The starting design is a nanobody that sits against the strands of the ATP synthase epsilon chain from Micrococcales, using its CDR2 and CDR3 loops and part of its framework. All structures and binding outcomes here are computed predictions, not measurements.

Target: MAQLEVDLVDTDGTIWSGEARQVSAPASDGEIGILAGHTPVLSVLRHGEVRVIEAGGAVHRWSVEGGFLSVDGDQVTVVVDAAEAVAAGTSGR

Starting nanobody: QVQLQESGGGLVQPGGSLRLSCAASGFTFSDDDLSWVRQAPGEGREWVSYIHARSGIIYYARSVKGRFTIARDNVKNTLYLLMDSLKSDDTAVYYCARLARDAREGRAFLHWGQGTQVTVSS

Numbering is sequential along each chain and follows no antibody scheme. In CDR2, Tyr50, Ile57 and Tyr59 cover a hydrophobic patch formed by target Val41, Leu42, Phe68 and Val79, while His52 meets target Asp72. In CDR3, Arg101 forms a salt bridge with target Asp7, and Ala108 and Leu110 lie by target Thr14 and Gly13. Framework residues Arg45, Trp47 and Trp112 gather around target Thr11, with Trp47 also reaching target Val79 through Asp81.

The first variant, Arg107Lys in CDR3, is predicted to be harmless. Arginine only grazes target Asp7 and Ser17, and lysine keeps the positive charge and a faint contact with Ser17. With nothing gained, the starting design remains the running best.

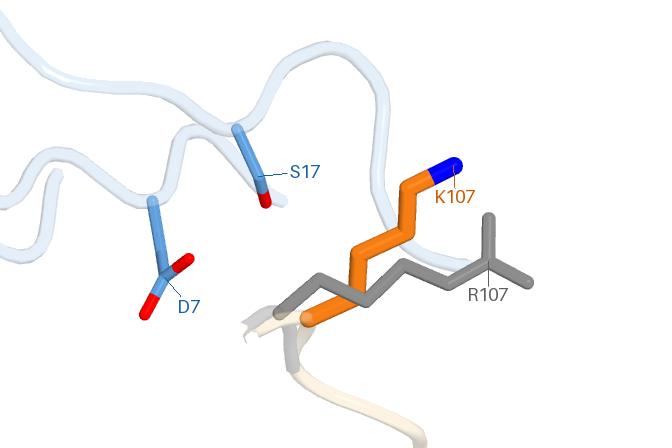
Arg107Lys beside target Asp7 and Ser17, with the old side chain in gray, the new one in orange and target residues in blue. The close-ups each come from a single predicted structure, whose polar contacts are dashed; the description keeps to bonds found in a majority of the models.

Ile58Ala in CDR2 is predicted to be harmful. Isoleucine hardly reaches target Leu42, yet the alanine variant cannot be placed reliably on the target. Direct contacts do not explain this; the larger side chain may support the shape of CDR2. Ile58 stays.

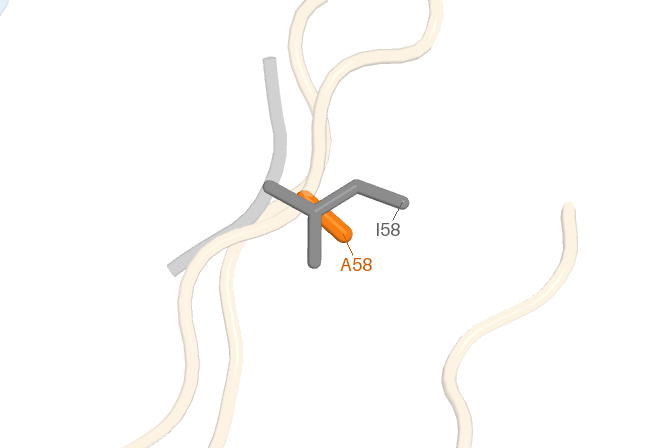
Ile58Ala laid onto the earlier design's pose, with no target residue near enough to draw.

For Phe109Pro in CDR3, the predicted effect is negative. Phenylalanine only brushes target Thr14, but with proline the binding arrangement becomes uncertain. Proline restricts the backbone and lacks an amide hydrogen, so it may distort the loop. Phe109 is kept.

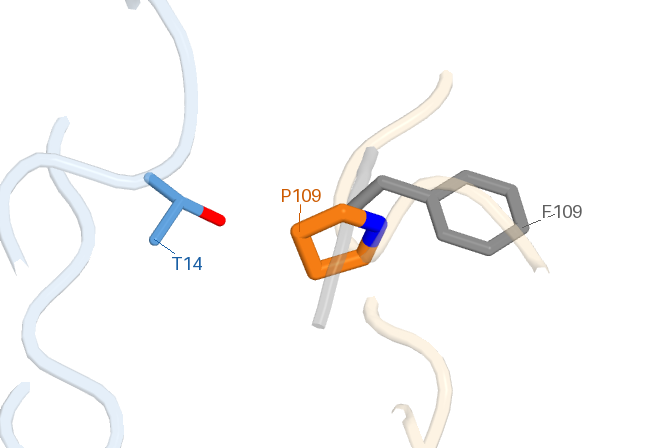
Phe109Pro next to target Thr14.

Arg101Lys is predicted to be harmful. Besides pairing with target Asp7, this CDR3 arginine rests against target Gln75 and hydrogen-bonds to target Thr77. The lysine variant has no dependable placement. Charge alone seems insufficient, perhaps because arginine's broad guanidinium group can engage several partners at once. Arg101 remains.

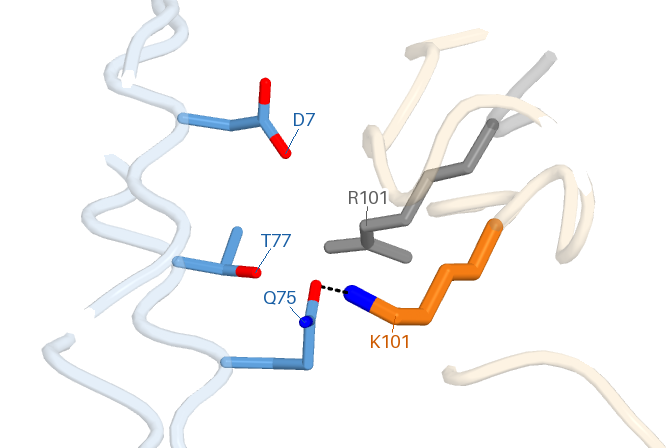
Arg101Lys among target Asp7, Gln75 and Thr77.

Tyr59Glu in CDR2 is predicted to be helpful. Tyrosine leans on target Phe68, whereas glutamate contacts both Phe68 and Leu42. Its flexible carbon stem may fit along the hydrophobic patch while its charged tip stays in water. This variant becomes the running best.

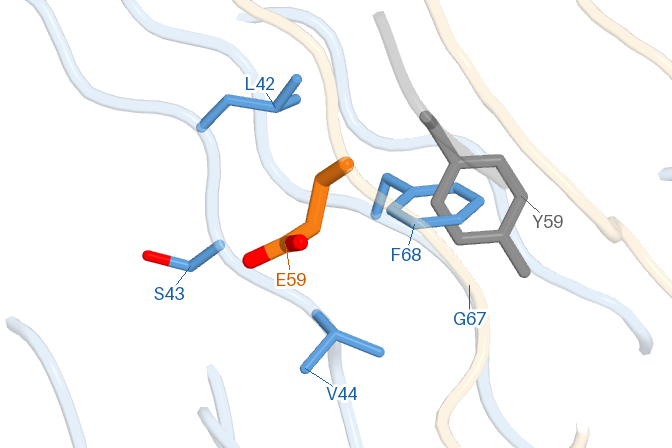
Tyr59Glu with target Leu42, Ser43, Val44, Gly67 and Phe68.

On that background, Leu99Phe in CDR3 has a negative predicted effect. Both side chains lie against target Val9 and Thr77, but binder Ala108 loses its backbone hydrogen bond to target Thr14, and binder Leu110 loses contact with Val9. The ring probably displaces nearby parts of the loop, and it is not adopted.

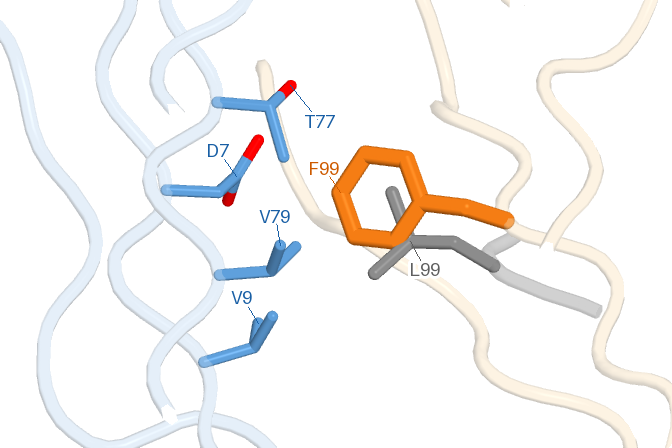
Leu99Phe facing target Asp7, Val9, Thr77 and Val79.

Gly106Gln, also in CDR3, is predicted to be harmless. Glycine skims target Asp7 and Ser17, and glutamine makes equally light contact with target Glu5 and Asp7. The position seems too peripheral for the added side chain to matter, and the running best is unchanged.

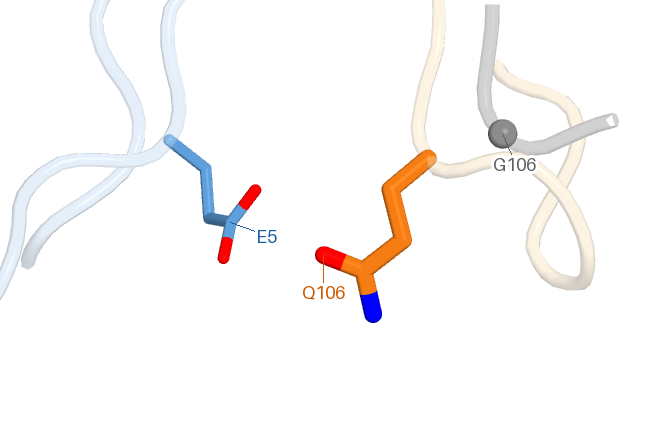
Gly106Gln near target Glu5.

The predicted effect of Leu99Trp is negative. Tryptophan keeps leucine's contacts with target Val9 and Thr77 and extends to Val79, while binder His52 gains a hydrogen bond to target Ser70. However, binder Ala108 and Leu110 lose the same interactions as with phenylalanine, again suggesting crowding. New contacts can come at a cost to their neighbours, and Leu99 stays.

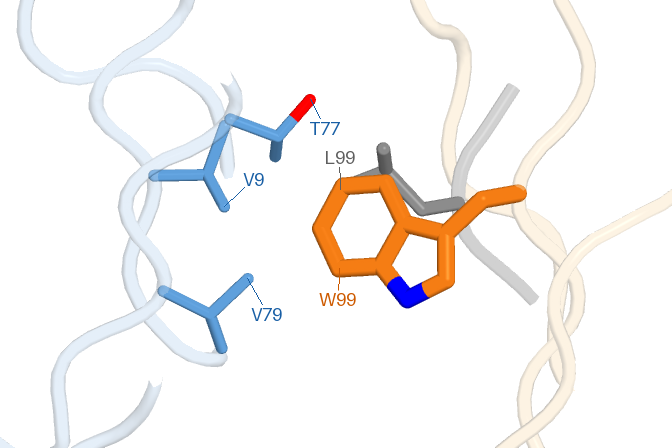
Leu99Trp against target Val9, Thr77 and Val79.

Leu99Gln is predicted to be harmful. Glutamine is near leucine in size but polar, and the contacts with target Val9 and Thr77 become marginal. Together with the aromatic variants, this suggests a site suited to a medium-sized hydrophobic side chain. Leucine is retained.

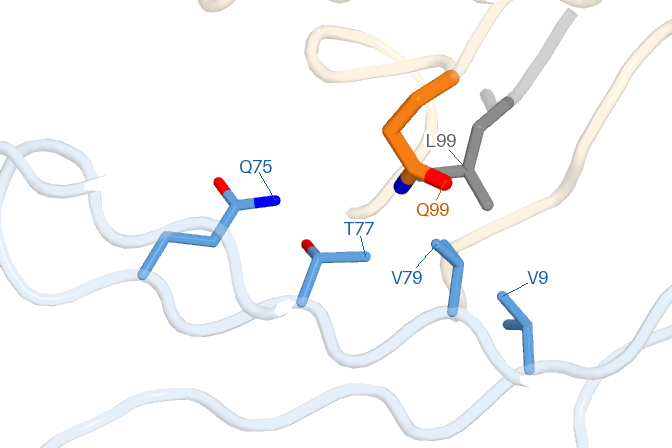
Leu99Gln with target Val9, Gln75, Thr77 and Val79.

For Ala108Leu in CDR3, the predicted effect is positive. Leucine keeps alanine's contact with target Asp7 and also reaches target Val9. The backbone hydrogen bond to target Thr14 disappears, as does the contact between binder Leu99 and target Thr77, so covering the nonpolar valine apparently outweighs these losses. Leu108 joins Glu59 in the running best.

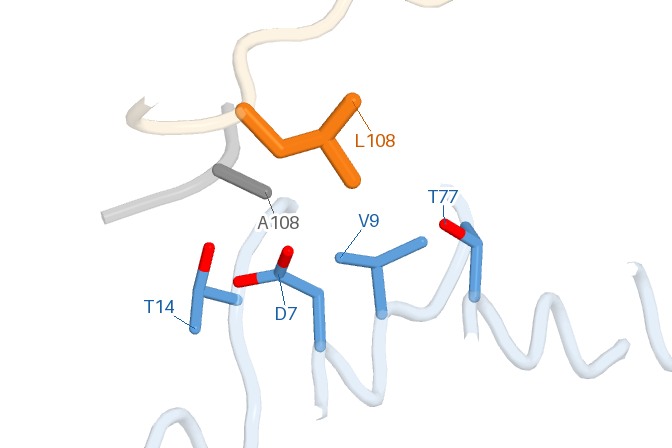
Ala108Leu alongside target Asp7, Val9, Thr14 and Thr77.

Glu59Leu is predicted to be very harmful. Leucine retains the contacts with target Leu42 and Phe68 and adds Ser43 and Val44. Elsewhere, hydrogen bonds vanish between binder Asp33 and target Ser70 and between binder Arg45 and target Thr11, and binder Tyr50 parts from Leu42. Leucine may settle onto the patch in a way that shifts the rest of the nanobody. Glu59 stays.

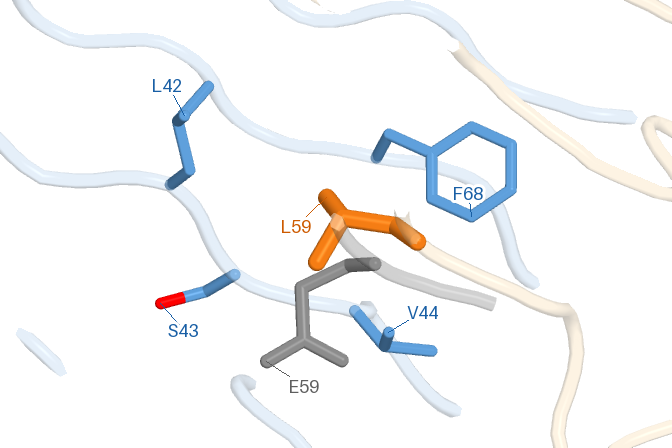
Glu59Leu beside target Leu42, Ser43, Val44 and Phe68.

Tyr50Thr in CDR2 has a strongly negative predicted effect. In the running best, the tyrosine spans target Leu42, Phe68, Ser70 and Val79; with threonine, no trustworthy arrangement emerges. The short side chain probably cannot cover the surface that the ring does, so Tyr50 is kept.

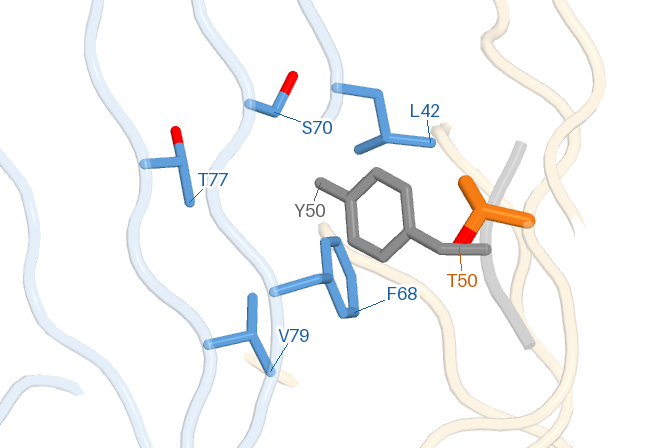
Tyr50Thr over target Leu42, Phe68, Ser70, Thr77 and Val79.

Asp33Ser in CDR1 is predicted to be harmful. Aspartate hydrogen-bonds to target Ser70, whereas serine, presumably too short, makes no lasting contact. Binder Arg54 also loses its packing against target Asp72, and the hydrogen bond from binder Arg45 moves to the backbone of target Thr11. Asp33 remains.

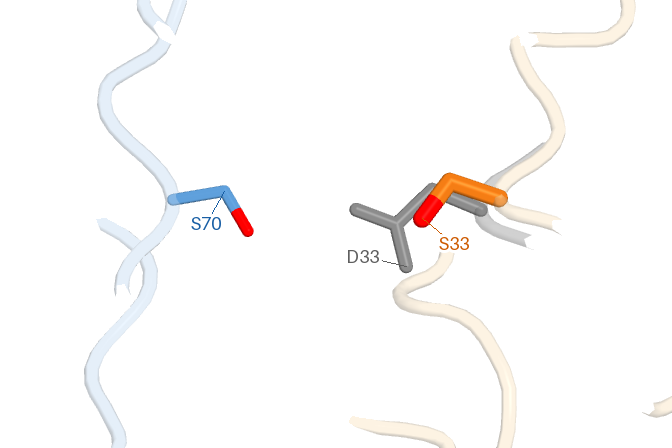
Asp33Ser opposite target Ser70.

Ile57Leu in CDR2 is predicted to be helpful. In the running best, isoleucine contacts target Leu42, while leucine reaches both Leu42 and Val41. The side chains are equal in size and similarly hydrophobic, so the gain likely comes from shape, with leucine branching farther from the backbone. The mutation is carried forward into the running best.

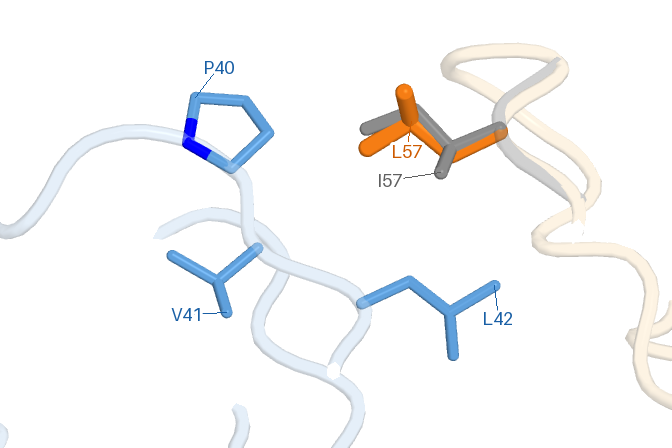
Ile57Leu next to target Pro40, Val41 and Leu42.

With Leu57 in place, Glu59Leu is tried again, and its predicted effect is strongly negative. Leucine adds target Ser43 to glutamate's contacts, and binder Leu108 gains a backbone hydrogen bond to target Thr14. But binder Tyr50 separates from target Leu42 and Ser70, and binder Leu57 from target Val41. Disturbance of Tyr50 occurs on both backgrounds, making it a plausible cause. Glu59 is retained.

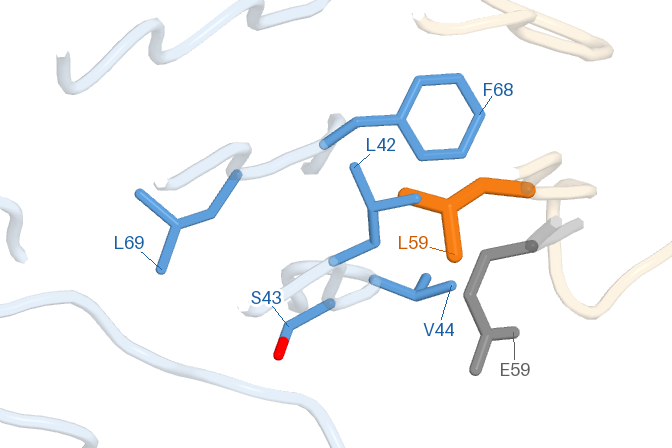
Glu59Leu with target Leu42, Ser43, Val44, Phe68 and Leu69.

Arg101Asn is predicted to be harmful. The short, neutral asparagine sustains none of arginine's interactions with target Asp7, Gln75 and Thr77. Read alongside the lysine variant, this suggests that reach and hydrogen-bonding geometry matter here. Arg101 stays.

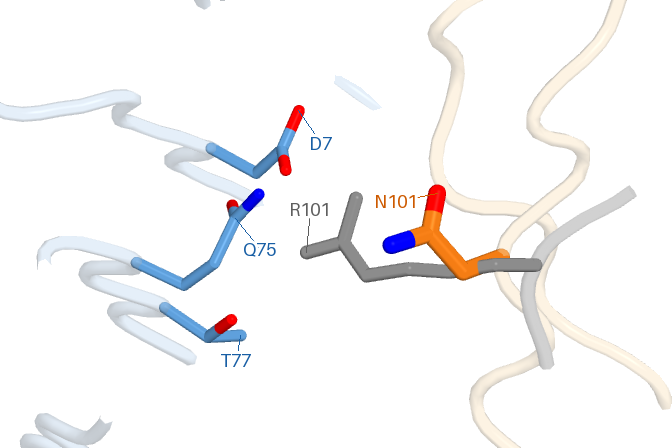
Arg101Asn facing target Asp7, Gln75 and Thr77.

Leu110Asp in CDR3 is predicted to be very harmful. Leucine rests against target Thr11, and the aspartate variant cannot be positioned with confidence. A charge may be costly to shield from water here, and target Asp10 nearby could repel it. Leu110 is kept.

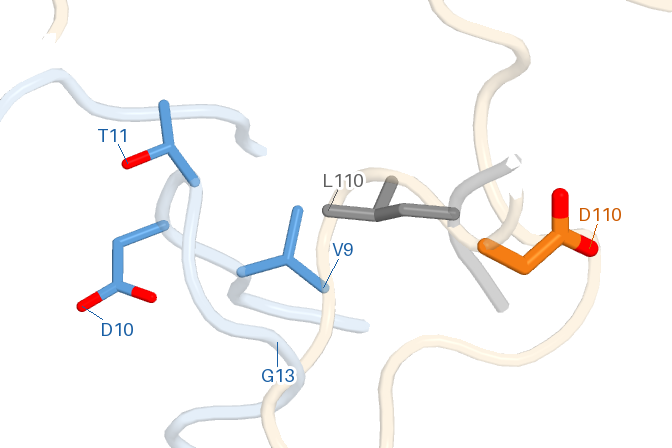
Leu110Asp laid onto the earlier design's pose, with target Val9, Asp10, Thr11 and Gly13.

The best design overall is Ile57Leu + Tyr59Glu + Ala108Leu. Its predicted improvement over the start is large, and its interface is modelled with confidence.

Final nanobody: QVQLQESGGGLVQPGGSLRLSCAASGFTFSDDDLSWVRQAPGEGREWVSYIHARSGLIEYARSVKGRFTIARDNVKNTLYLLMDSLKSDDTAVYYCARLARDAREGRLFLHWGQGTQVTVSS

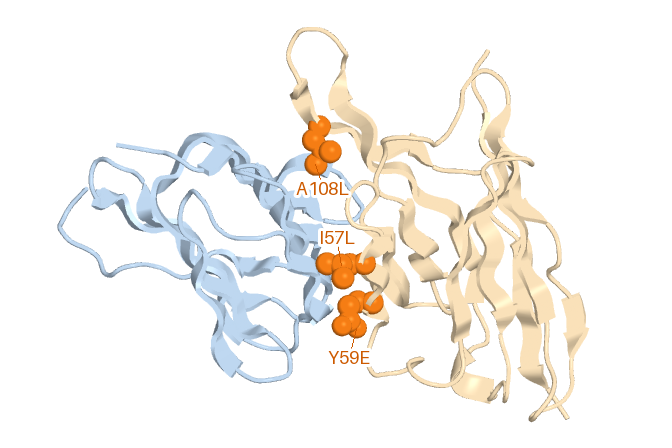
The final complex, with the target in pale blue, the binder in pale orange and the side chains that differ from the start as orange spheres.

The predictions favor a binder that covers this target's hydrophobic strand residues with well-fitted side chains. In CDR2, that means the aromatic Tyr50 across target Leu42, Phe68 and Val79, leucine at 57 against target Val41 and Leu42, and glutamate in preference to tyrosine or leucine at 59. In CDR3, they favor leucines at 99 and 108 against target Val9, and at 110 by target Thr11.

The favored polar anchors are binder Arg101, paired with target Asp7 and Thr77, and binder Asp33, paired with target Ser70. Binder Arg54 forms a salt bridge with target Asp72, and framework Arg45, Trp47 and Trp112 surround target Thr11, although no variant tests these positions. Binder positions 106 and 107 tolerate the mutations tried, without benefit.

On the binder, the predictions argue against shrinking Asp33, Tyr50 or Ile58, replacing Arg101 even with lysine, placing an aromatic or polar residue at 99, and introducing proline at 109 or aspartate at 110. They favor added hydrophobic contact where it fits, but not where it appears to crowd CDR3 or draw Tyr50 away from its partners.